# Substitutions in a minibinder against a CxxC-x17-CxxC domain-containing protein

The starting design is a 94-residue minibinder set against a CxxC-x17-CxxC domain-containing protein. Its first and last helices cover an aromatic patch on the target, acidic side chains meet a group of target arginines, and its sheet lies against a second hydrophobic surface.

Target sequence: MVFSDKTLVCRDCGGEFVFTAGEQEFYAEKGFENEPSRCPECRRSRRQQNNSRARAPRERKMYEVVCDQCGQMTSVPFQPNGSRPVYCPDCYRSKRRDSWG

Starting binder: GPSPFEFIMNIIDDHDNVSYEGDVAIIRDGNVSIIIEFNEELEEIAEVLALDDETGKAIYYTPEYRYYDDDVYKSLSSIGKKILDLVVDFIKNQ

The predicted pose of the binder on its target:
């Protein structure tokens, strides 16, 4: 496909910005049919504003679960519902290595 | 031109319902939070967690660990599915 640069208006700042041919190619390749709503500067600002606070780790709920291979306690950031086995990191790593031969 | 990492972050940064806590992007897609931990300096994505707040079901993907509940994927919007696929594919290929 052949794309050419397209001028859009930023929803956040009202400034004009370019939706480049390269960006358009990437969107098409990945099946994104939308256009960006925000200029590059406003996009970056949204991410960078969080750095005005200390870079503390995000607190998230961790669930203690029993490893389905070794029986040791481990933690995951989701509550398993029994649909798949859950492994501790060591057992998961081991199973991948062993299954490859 | 922009790296694949920069393209992905540009798509994430443009999302209407994205917020950030340090190097973690959080996208709300209905009842699902898509939580993406990235490293801007290294241009890496360390993990993605798509967590359904009502059911507790999840898709959790790192280079070293994978947990996939198809019910979470099915509940995502079209754009949510595409973002999750993009991030998972990037983690696999970095």
């Amino acid at each position: 496909m052949v794309f050419s640069d397209k001028t859009l208006v930023c929803r956040d700042c009202g400034g004009e910005f370019v939706f480049t041919a390269g960006e358009q190619e990437f969107y098409a390749e990945k099946g994104f049919e939308n256009e960006p709503s925000r200029c590059p500067e406003c996009r970056r600002s949204r991410r960078q504003q969080n750095n005005s606070r200390a870079r503390a780790p995000r607190e998230r709920k961790m669930y203690e679960v029993v490893c389905d291979q070794c029986g040791q306690m481990t933690s995951v950031p989701f509550q398993p519902n029994g649909s798949r086995p859950v492994y501790c990191p060591d057992c998961y790593r081991s199973k991948r290595r062993d299954s490859w031969g | 031109g922009p790296s694949p990492f920069e393209f992905i972050m540009n798509i994430i940064d443009d999302h209407d319902n994205v917020s950030y806590e340090g190097d973690v992007a959080i996208i709300r897609d209905g009842n699902v939070s898509i939580i993406i931990e990235f490293n801007e300096e290294l241009e890496e994505i360390a993990e993605v967690l798509a967590l359904d707040d009502e059911t507790g079901k999840a898709i959790y993907y790192t280079p070293e660990y994978r947990y996939y509940d198809d019910d979470v994927y099915k509940s995502l919007s079209s754009i949510g599915k595409k973002i999750l696929d993009l991030v998972v594919d990037f983690i696999k290929n970095q």

All structures are modelled, and outcomes reflect predicted interface quality rather than measured affinity. Each mutant is built on the working design, the best so far, and compared with it. Substitutions always refer to the binder.

## N10D, I11L, Y65I

In the first helix, Asn10 grazes target Arg43 and Ile11 contacts target Phe26, Tyr27 and Phe32; sheet residue Tyr65 meets target Tyr87 and Tyr92. In predicted binding, the mutant is a step backward. Leu11 loses Phe26, and Ile65 shifts to target Val76 and Pro89, giving up a hydrogen bond to Tyr87. Either loss could be responsible.

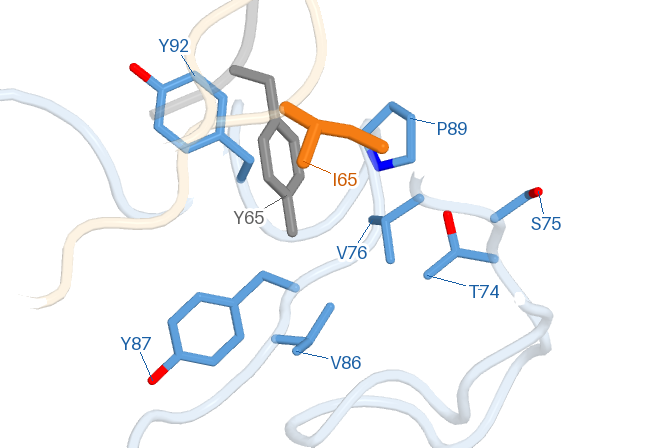
Y65I near target Val76, Tyr87 and Pro89, with the old side chain gray, the new one orange and target residues blue. Each close-up shows one of several predicted models, with close polar atoms joined by dashes; some don't hold up in repeat predictions, and the text doesn't count them.

## E64D, Y65H, R66Y

Loop residue Glu64 only skims the target, while Tyr65 and Arg66 hydrogen-bond to target Tyr87 and Tyr92, respectively. With these substitutions, the complex is expected to form about as readily. Both bonds disappear, perhaps offset by an Asp64 salt bridge to target Arg93 and by Tyr66 resting against Tyr92.

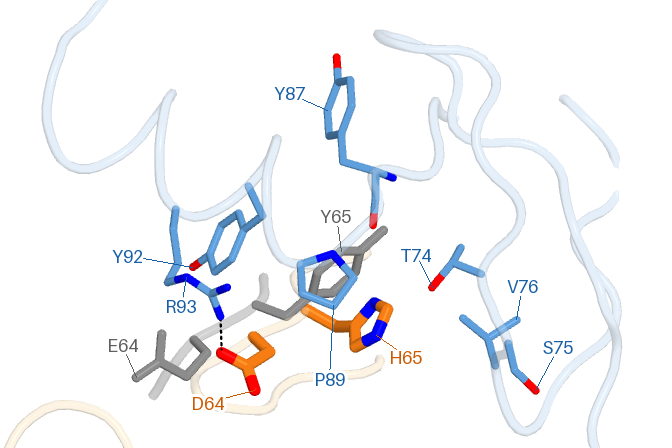
Y65H and E64D near target Tyr87, Pro89 and Arg93.

## E21D, L51K, K82Q

Sheet residues Glu21 and Leu51 touch target Arg58 and Phe78, respectively, and last-helix Lys82 meets target Gly31 and Phe32. The mutant is predicted to be affinity-neutral. Asp21 and Lys51 largely disengage, suggesting peripheral roles, while Gln82 keeps Phe32 and bonds to the backbone of target Glu33.

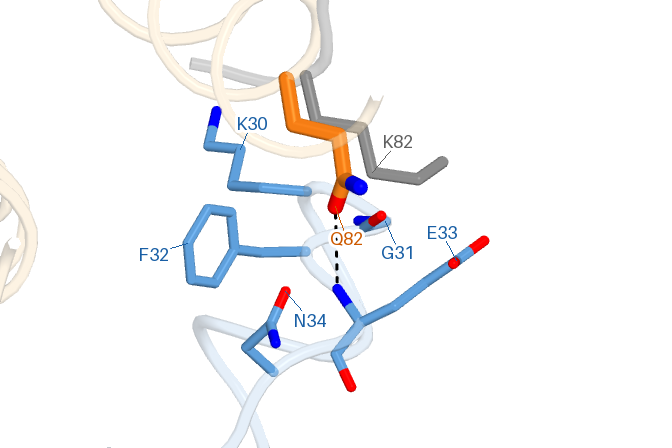
K82Q near target Gly31, Phe32 and Glu33.

## F7L, D16E, P63S, R66P

Phe7 covers target Gly22, Glu23 and Phe26, and loop residue Asp16 pairs with target Arg11 and Arg38. Pro63 is marginal, and Arg66 bonds to target Tyr92. Modelled binding shows neither gain nor loss. Leu7 retains Phe26 and Pro66 leans against Tyr92. Glu16 loses the salt bridges, though its charge may still suit these basic surroundings.

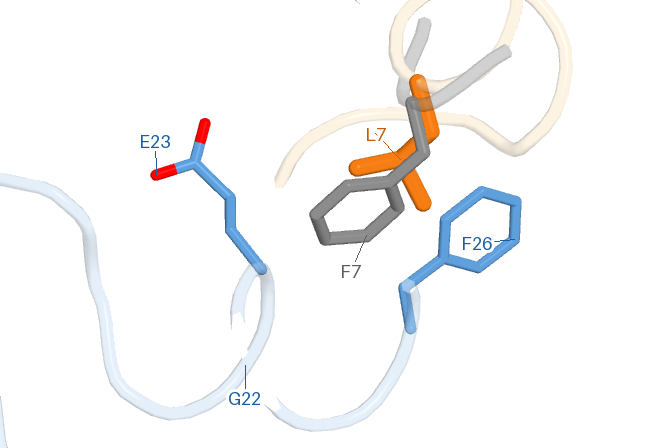
F7L near target Gly22, Glu23 and Phe26.

## D16I, E21D, E40Q

Asp16 pairs with target Arg11 and Arg38, Glu21 touches target Arg58, and loop residue Glu40 pairs with target Arg47. The mutant complex is predicted to form less readily. Ile16 disengages and Gln40 keeps only a hydrogen bond. Since E21D was tolerated earlier, the lost negative charges are the likelier cause.

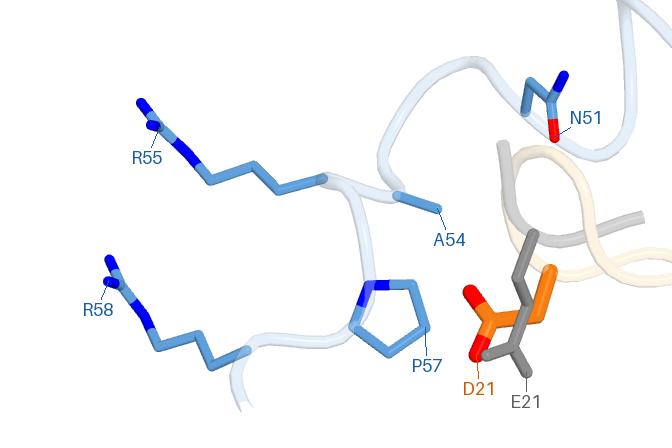
E21D near target Arg55, Pro57 and Arg58.

## F7M, V24T, R66V, D71R

Phe7 lies over the target's Phe26 patch and Arg66 bonds to target Tyr92; Val24 and Asp71 have no lasting contacts. This combination is computed to enhance affinity and becomes the working design. Met7 retains Phe26, Val66 adds nonpolar contact with Tyr92, and Arg71 bonds to target Ser83. Valine's preference for strands may help, but no substitution is isolated.

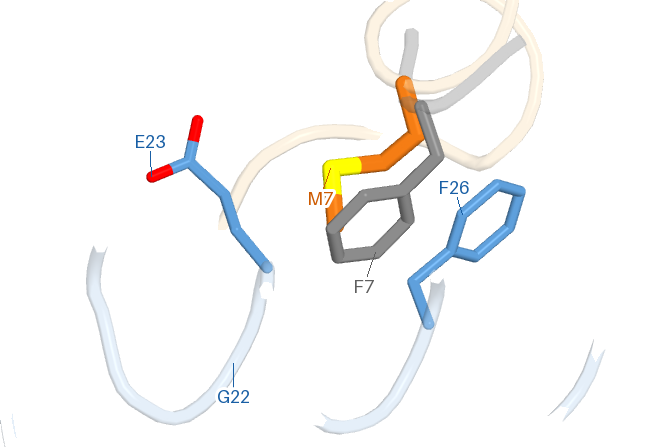
F7M near target Gly22, Glu23 and Phe26.

## D16Q, F38Y, E40Q

Asp16 and Glu40 hold their salt bridges, and sheet residue Phe38 now only brushes target Arg47. In terms of predicted binding, the mutant falls behind. Tyr38 gains contact with Arg47, but Gln16 disengages, Gln40 loses its ion pair, and binder Asp14 loses hydrogen bonds to target Arg38. Neutralizing these acids again appears costly.

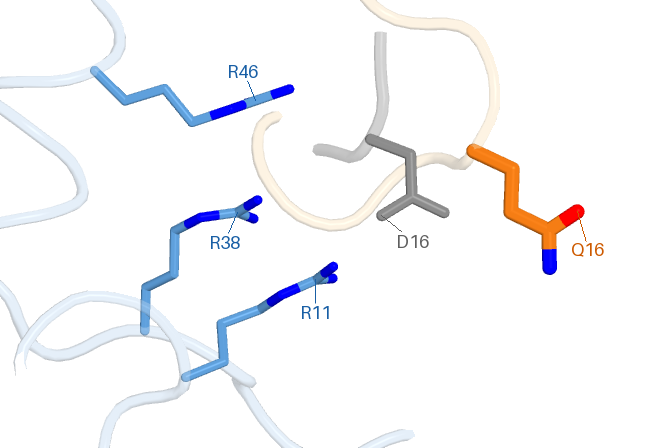
D16Q near target Arg11, Arg38 and Arg46.

## V18S, Y20F, L49G, V66F

In the sheet, Val18 grazes target Arg46, Tyr20 lies against target Arg46 and Arg47, Leu49 covers target Pro77 and Phe78, and Val66 meets target Tyr92. The complex is expected to form about as readily. The binder shifts, and new backbone bonds from Ser18 and Phe20 to target Asn50 may compensate for the contacts Gly49 cannot make. Phe66 stays on Tyr92.

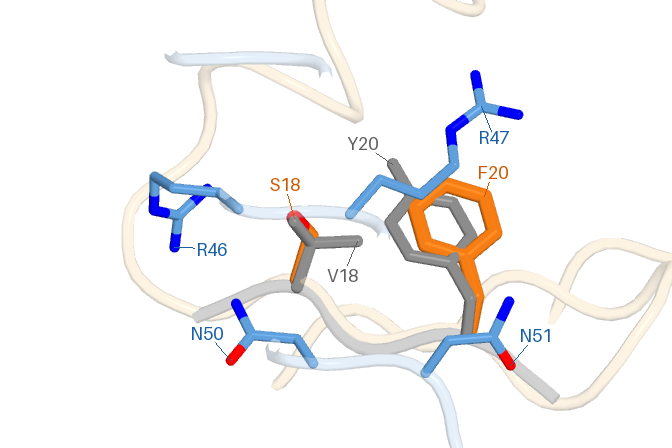
Y20F and V18S near target Arg46, Arg47 and Asn50, with the old binder superimposed on the new pose.

## E37R, P63S, Y65I

Sheet residue Glu37 has no stable partner, Pro63 skims target Arg96, and Tyr65 bonds to target Tyr87. The mutant is predicted to raise affinity and becomes the working design. Ile65 nestles among target Thr74, Val76, Val86 and Tyr87, and binder Val66 now pairs backbones with Tyr87. This fit may outweigh placing Arg37 near the like-charged target Arg60. Y65I also appeared in a weaker mutant, so its value probably depends on context.

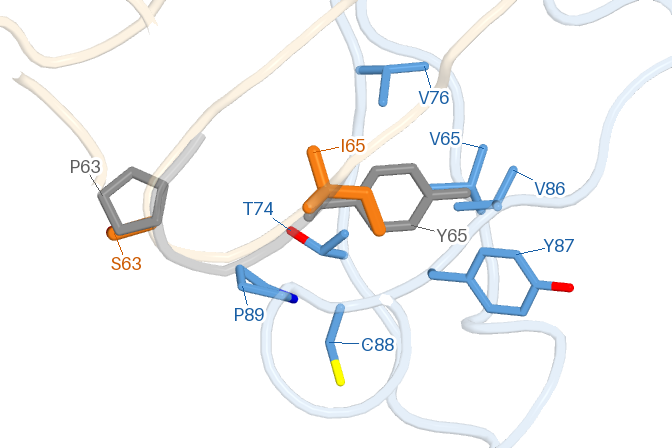
Y65I and P63S near target Val76, Val86 and Pro89, with the old binder superimposed on the new pose.

## M7L, R37E, V66P

Met7 touches target Glu23 and Phe26, Arg37 sits near target Arg60, and Val66 pairs with target Tyr87. Modelled binding takes a step backward, although Glu37 gains salt bridges. Leu7 keeps only Phe26. Pro66, lacking an amide hydrogen, loses the backbone pairing, and binder Ile65 leaves target Val76 and Val86. Proline was tolerated before this pairing existed, which may explain the difference.

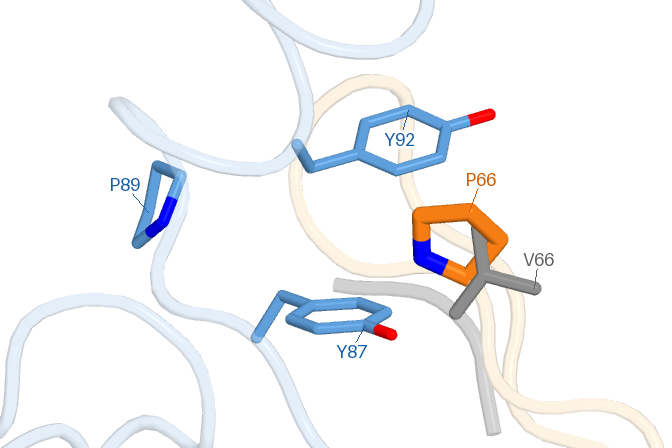
V66P near target Tyr87, Pro89 and Tyr92.

## R37Q, V66L, R71M

Arg37 neighbors target Arg60, Val66 contacts target Tyr87, Pro89 and Tyr92, and Arg71, in the second helix, bonds to target Ser83. The complex is predicted to form less readily. Leu66 keeps the backbone pairing but trades Pro89 for target Trp100, binder Ile65 loses target Val76, and Met71 disengages. Relieving charge repulsion apparently does not cover these losses.

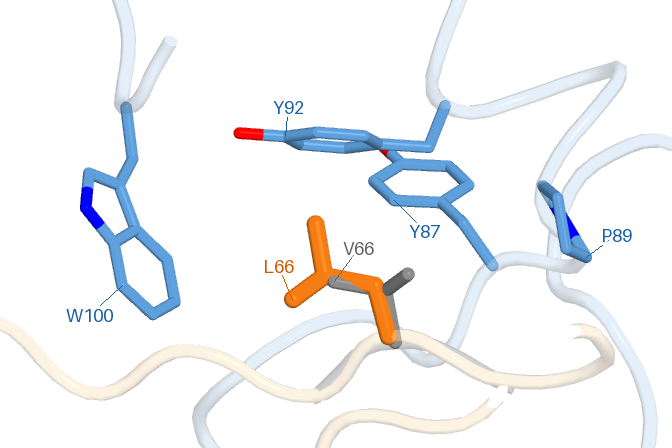
V66L near target Pro89, Tyr92 and Trp100.

## E40K, Y68N, D69E, L84F

Glu40 and Asp69 pair with target Arg47 and Arg84, respectively, while Tyr68 and Leu84 touch target Trp100. The mutant is computed to reduce affinity. Asn68 and Phe84 still reach Trp100, but Lys40 and Glu69 both lose their salt bridges, a plausible cause.

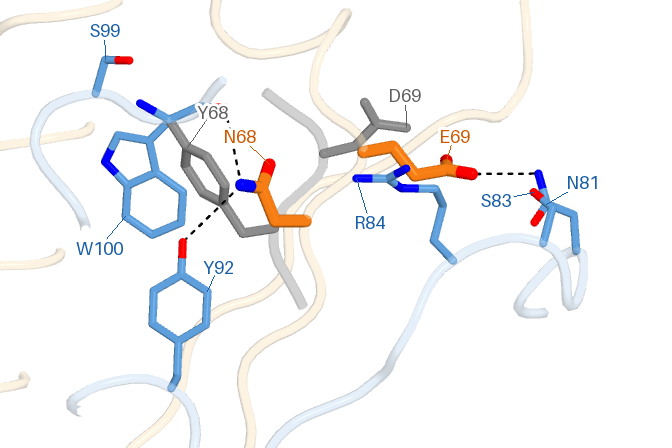
Y68N and D69E near target Arg84, Tyr92 and Trp100.

## T62S, D70E, L84F

Thr62 grazes target Pro89, second-helix Asp70 pairs with target Arg84, and last-helix Leu84 touches target Trp100. Predicted binding improves, making this the working design. Ser62, Glu70 and Phe84 keep the same partners, so their contacts do not explain the gain. Elsewhere, binder Tyr67 reaches target Pro80.

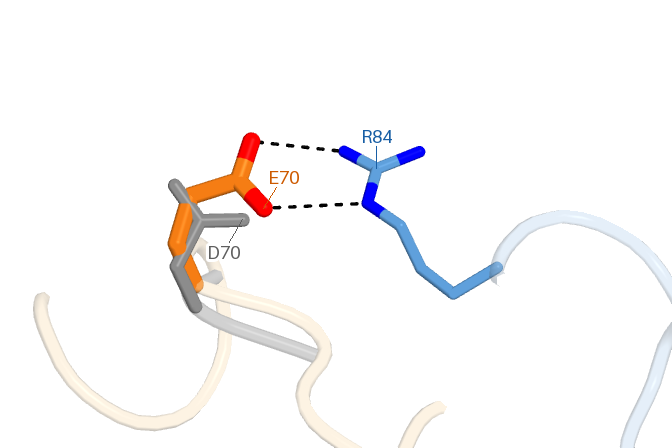
D70E beside target Arg84.

## D14A, G56K, Y68I, K92N

First-helix Asp14 bonds to the backbone of target Ser37 and Arg38, and Gly56 makes no contact. Tyr68 touches target Tyr92 and Trp100, and Lys92 bonds to target Ser99. The complex is expected to form far less readily. Ile68 loses Trp100 and Asn92 disengages. Ala14 loses the hydrogen bonds, and binder Asp13 and His15 lose theirs, suggesting that Asp14 anchors this segment.

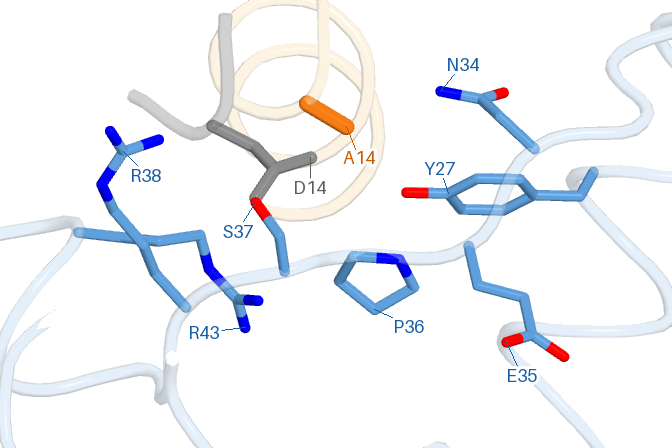
D14A near target Pro36, Ser37, Arg38 and Arg43.

## Y60H, R71A, K82Y

Sheet residue Tyr60 spans target Val76, Pro77 and Phe78, Arg71 lies near target Arg84, and Lys82 bonds to target Gly31. Predicted affinity drops sharply. His60 keeps only Phe78, Tyr82 loses the hydrogen bond, and Ala71 makes no contact. Binder Asp69 and Glu70 also lose their salt bridges to Arg84, so the damage is probably shared.

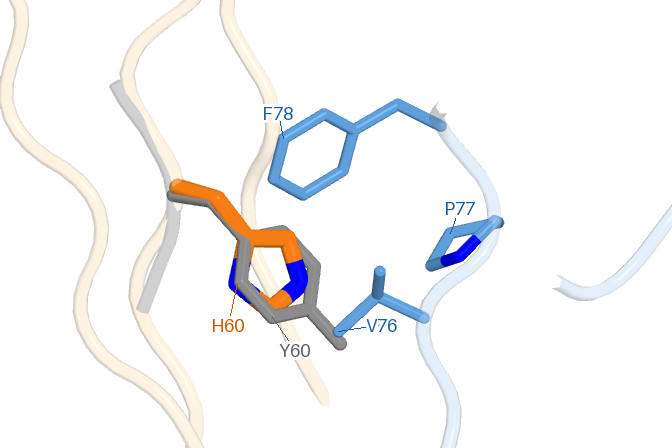
Y60H near target Val76, Pro77 and Phe78.

## D13M, D16N, A58Q

Asp13 pairs with target Arg47, Asp16 with target Arg11 and Arg38, and sheet residue Ala58 touches target Phe78. In modelled binding, the mutant loses ground. Met13 loses Arg47, Asn16 replaces salt bridges with neutral hydrogen bonds, and Gln58 keeps Phe78. Charge itself seems to matter here.

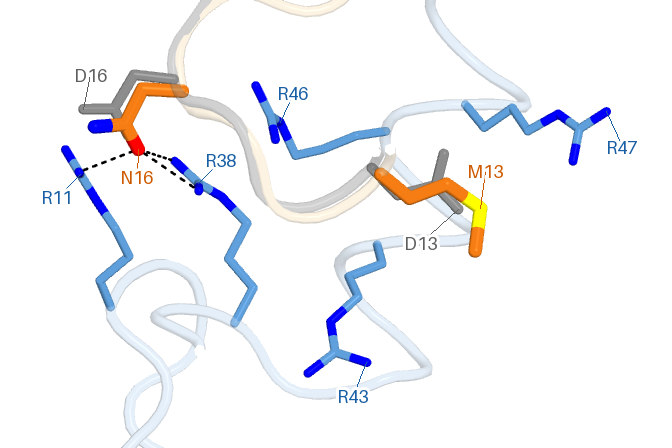
D13M and D16N near target Arg11, Arg38 and Arg47.

## K57V, A58L, Y67N

Lys57 skims target Asn81, Ala58 touches target Phe78, and Tyr67 spreads across the target loop from Phe78 to Val86. The complex is predicted to form less readily. Val57 disengages and Leu58 keeps Phe78, while Asn67 retains only Phe78 and Val86. Losing the ring's broad coverage is the likely cost.

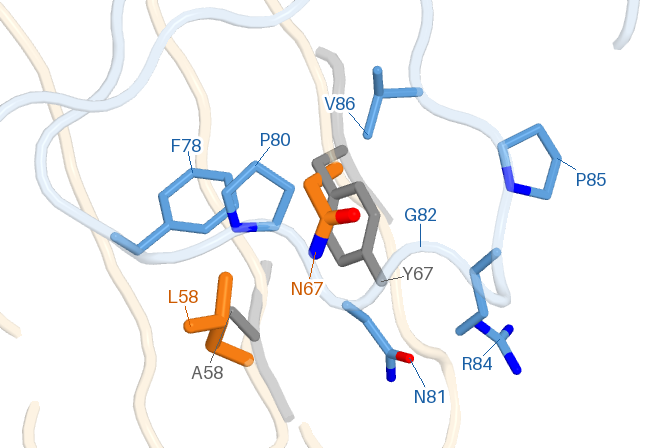
Y67N and A58L near target Phe78, Pro80 and Val86.

## Y20G, I79T, L86K

Tyr20 lies along target Arg46, Arg47 and Asn50. In the last helix, Ile79 touches target Phe32, and Leu86 meets target Phe26, Lys30 and Phe32. The mutant is computed to reduce affinity greatly. Gly20 and Thr79 lose nearly all contact, and Lys86 leaves Phe26, probably stripping too much nonpolar surface from the interface.

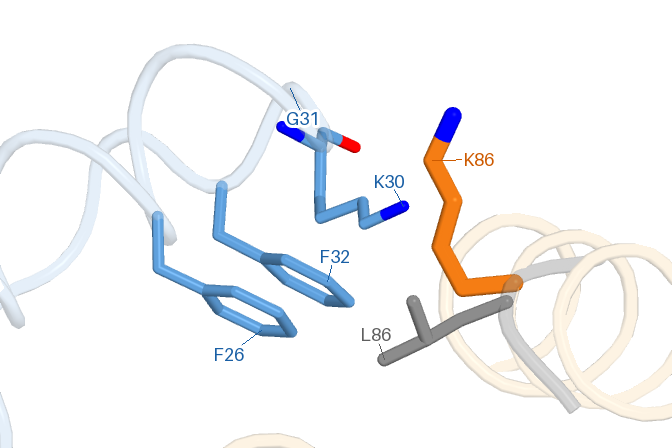
L86K near target Phe26, Lys30 and Phe32.

## Y61I, V66I, I79D

Tyr61 touches target Trp100, Val66 pairs with target Tyr87, and Ile79 meets target Phe32. In predicted binding, this is a step backward. Ile61 and Ile66 preserve their predecessors' contacts, whereas Asp79 loses Phe32, suggesting that this ring needs a hydrophobic neighbor.

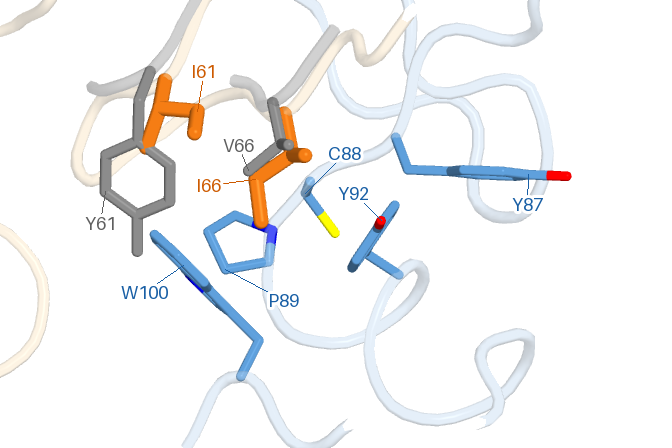
V66I and Y61I near target Tyr87, Tyr92 and Trp100.

## The final design and the target's preferences

The best design carries F7M, V24T, E37R, T62S, P63S, Y65I, R66V, D70E, D71R and L84F. Its interface is confidently modelled, and its predicted binding is far better than that of the start.

Final binder: GPSPFEMIMNIIDDHDNVSYEGDTAIIRDGNVSIIIRFNEELEEIAEVLALDDETGKAIYYSSEIVYYDERVYKSLSSIGKKIFDLVVDFIKNQ

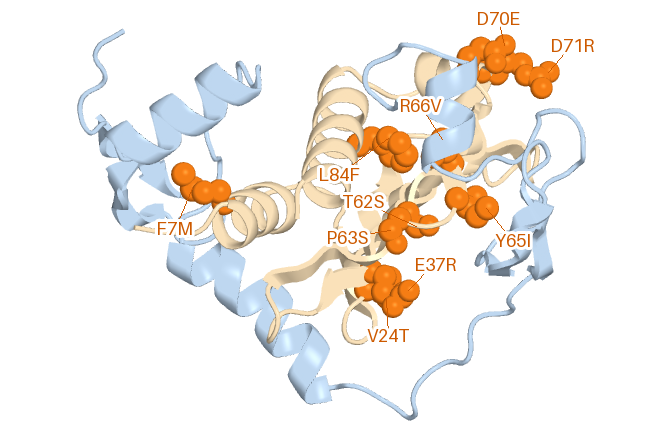
The final complex, with the target pale blue, the binder pale orange and side chains that differ from the start as orange spheres.

Because substitutions came in groups, preferences at single positions are inferences. Facing the target's arginine-rich region, the predictions favor acids at binder positions 13, 14, 16 and 40, and an aromatic ring at 20. Over target Phe26 and Phe32, they favor hydrophobic side chains at binder positions 7, 11, 79 and 86.

Along the binder's sheet, they favor Tyr60 and Tyr67 around target Phe78, Ile65 against target Val76 and Val86, and Val66 with its backbone paired to target Tyr87. Binder Asp69 and Glu70 suit target Arg84, and aromatics at binder positions 68 and 84 suit target Trp100. The predictions disfavor neutralizing or reversing the arginine-facing acids, shrinking Tyr20, Tyr60 or Tyr67, making position 79 polar, and placing proline at 66 once the backbones are paired.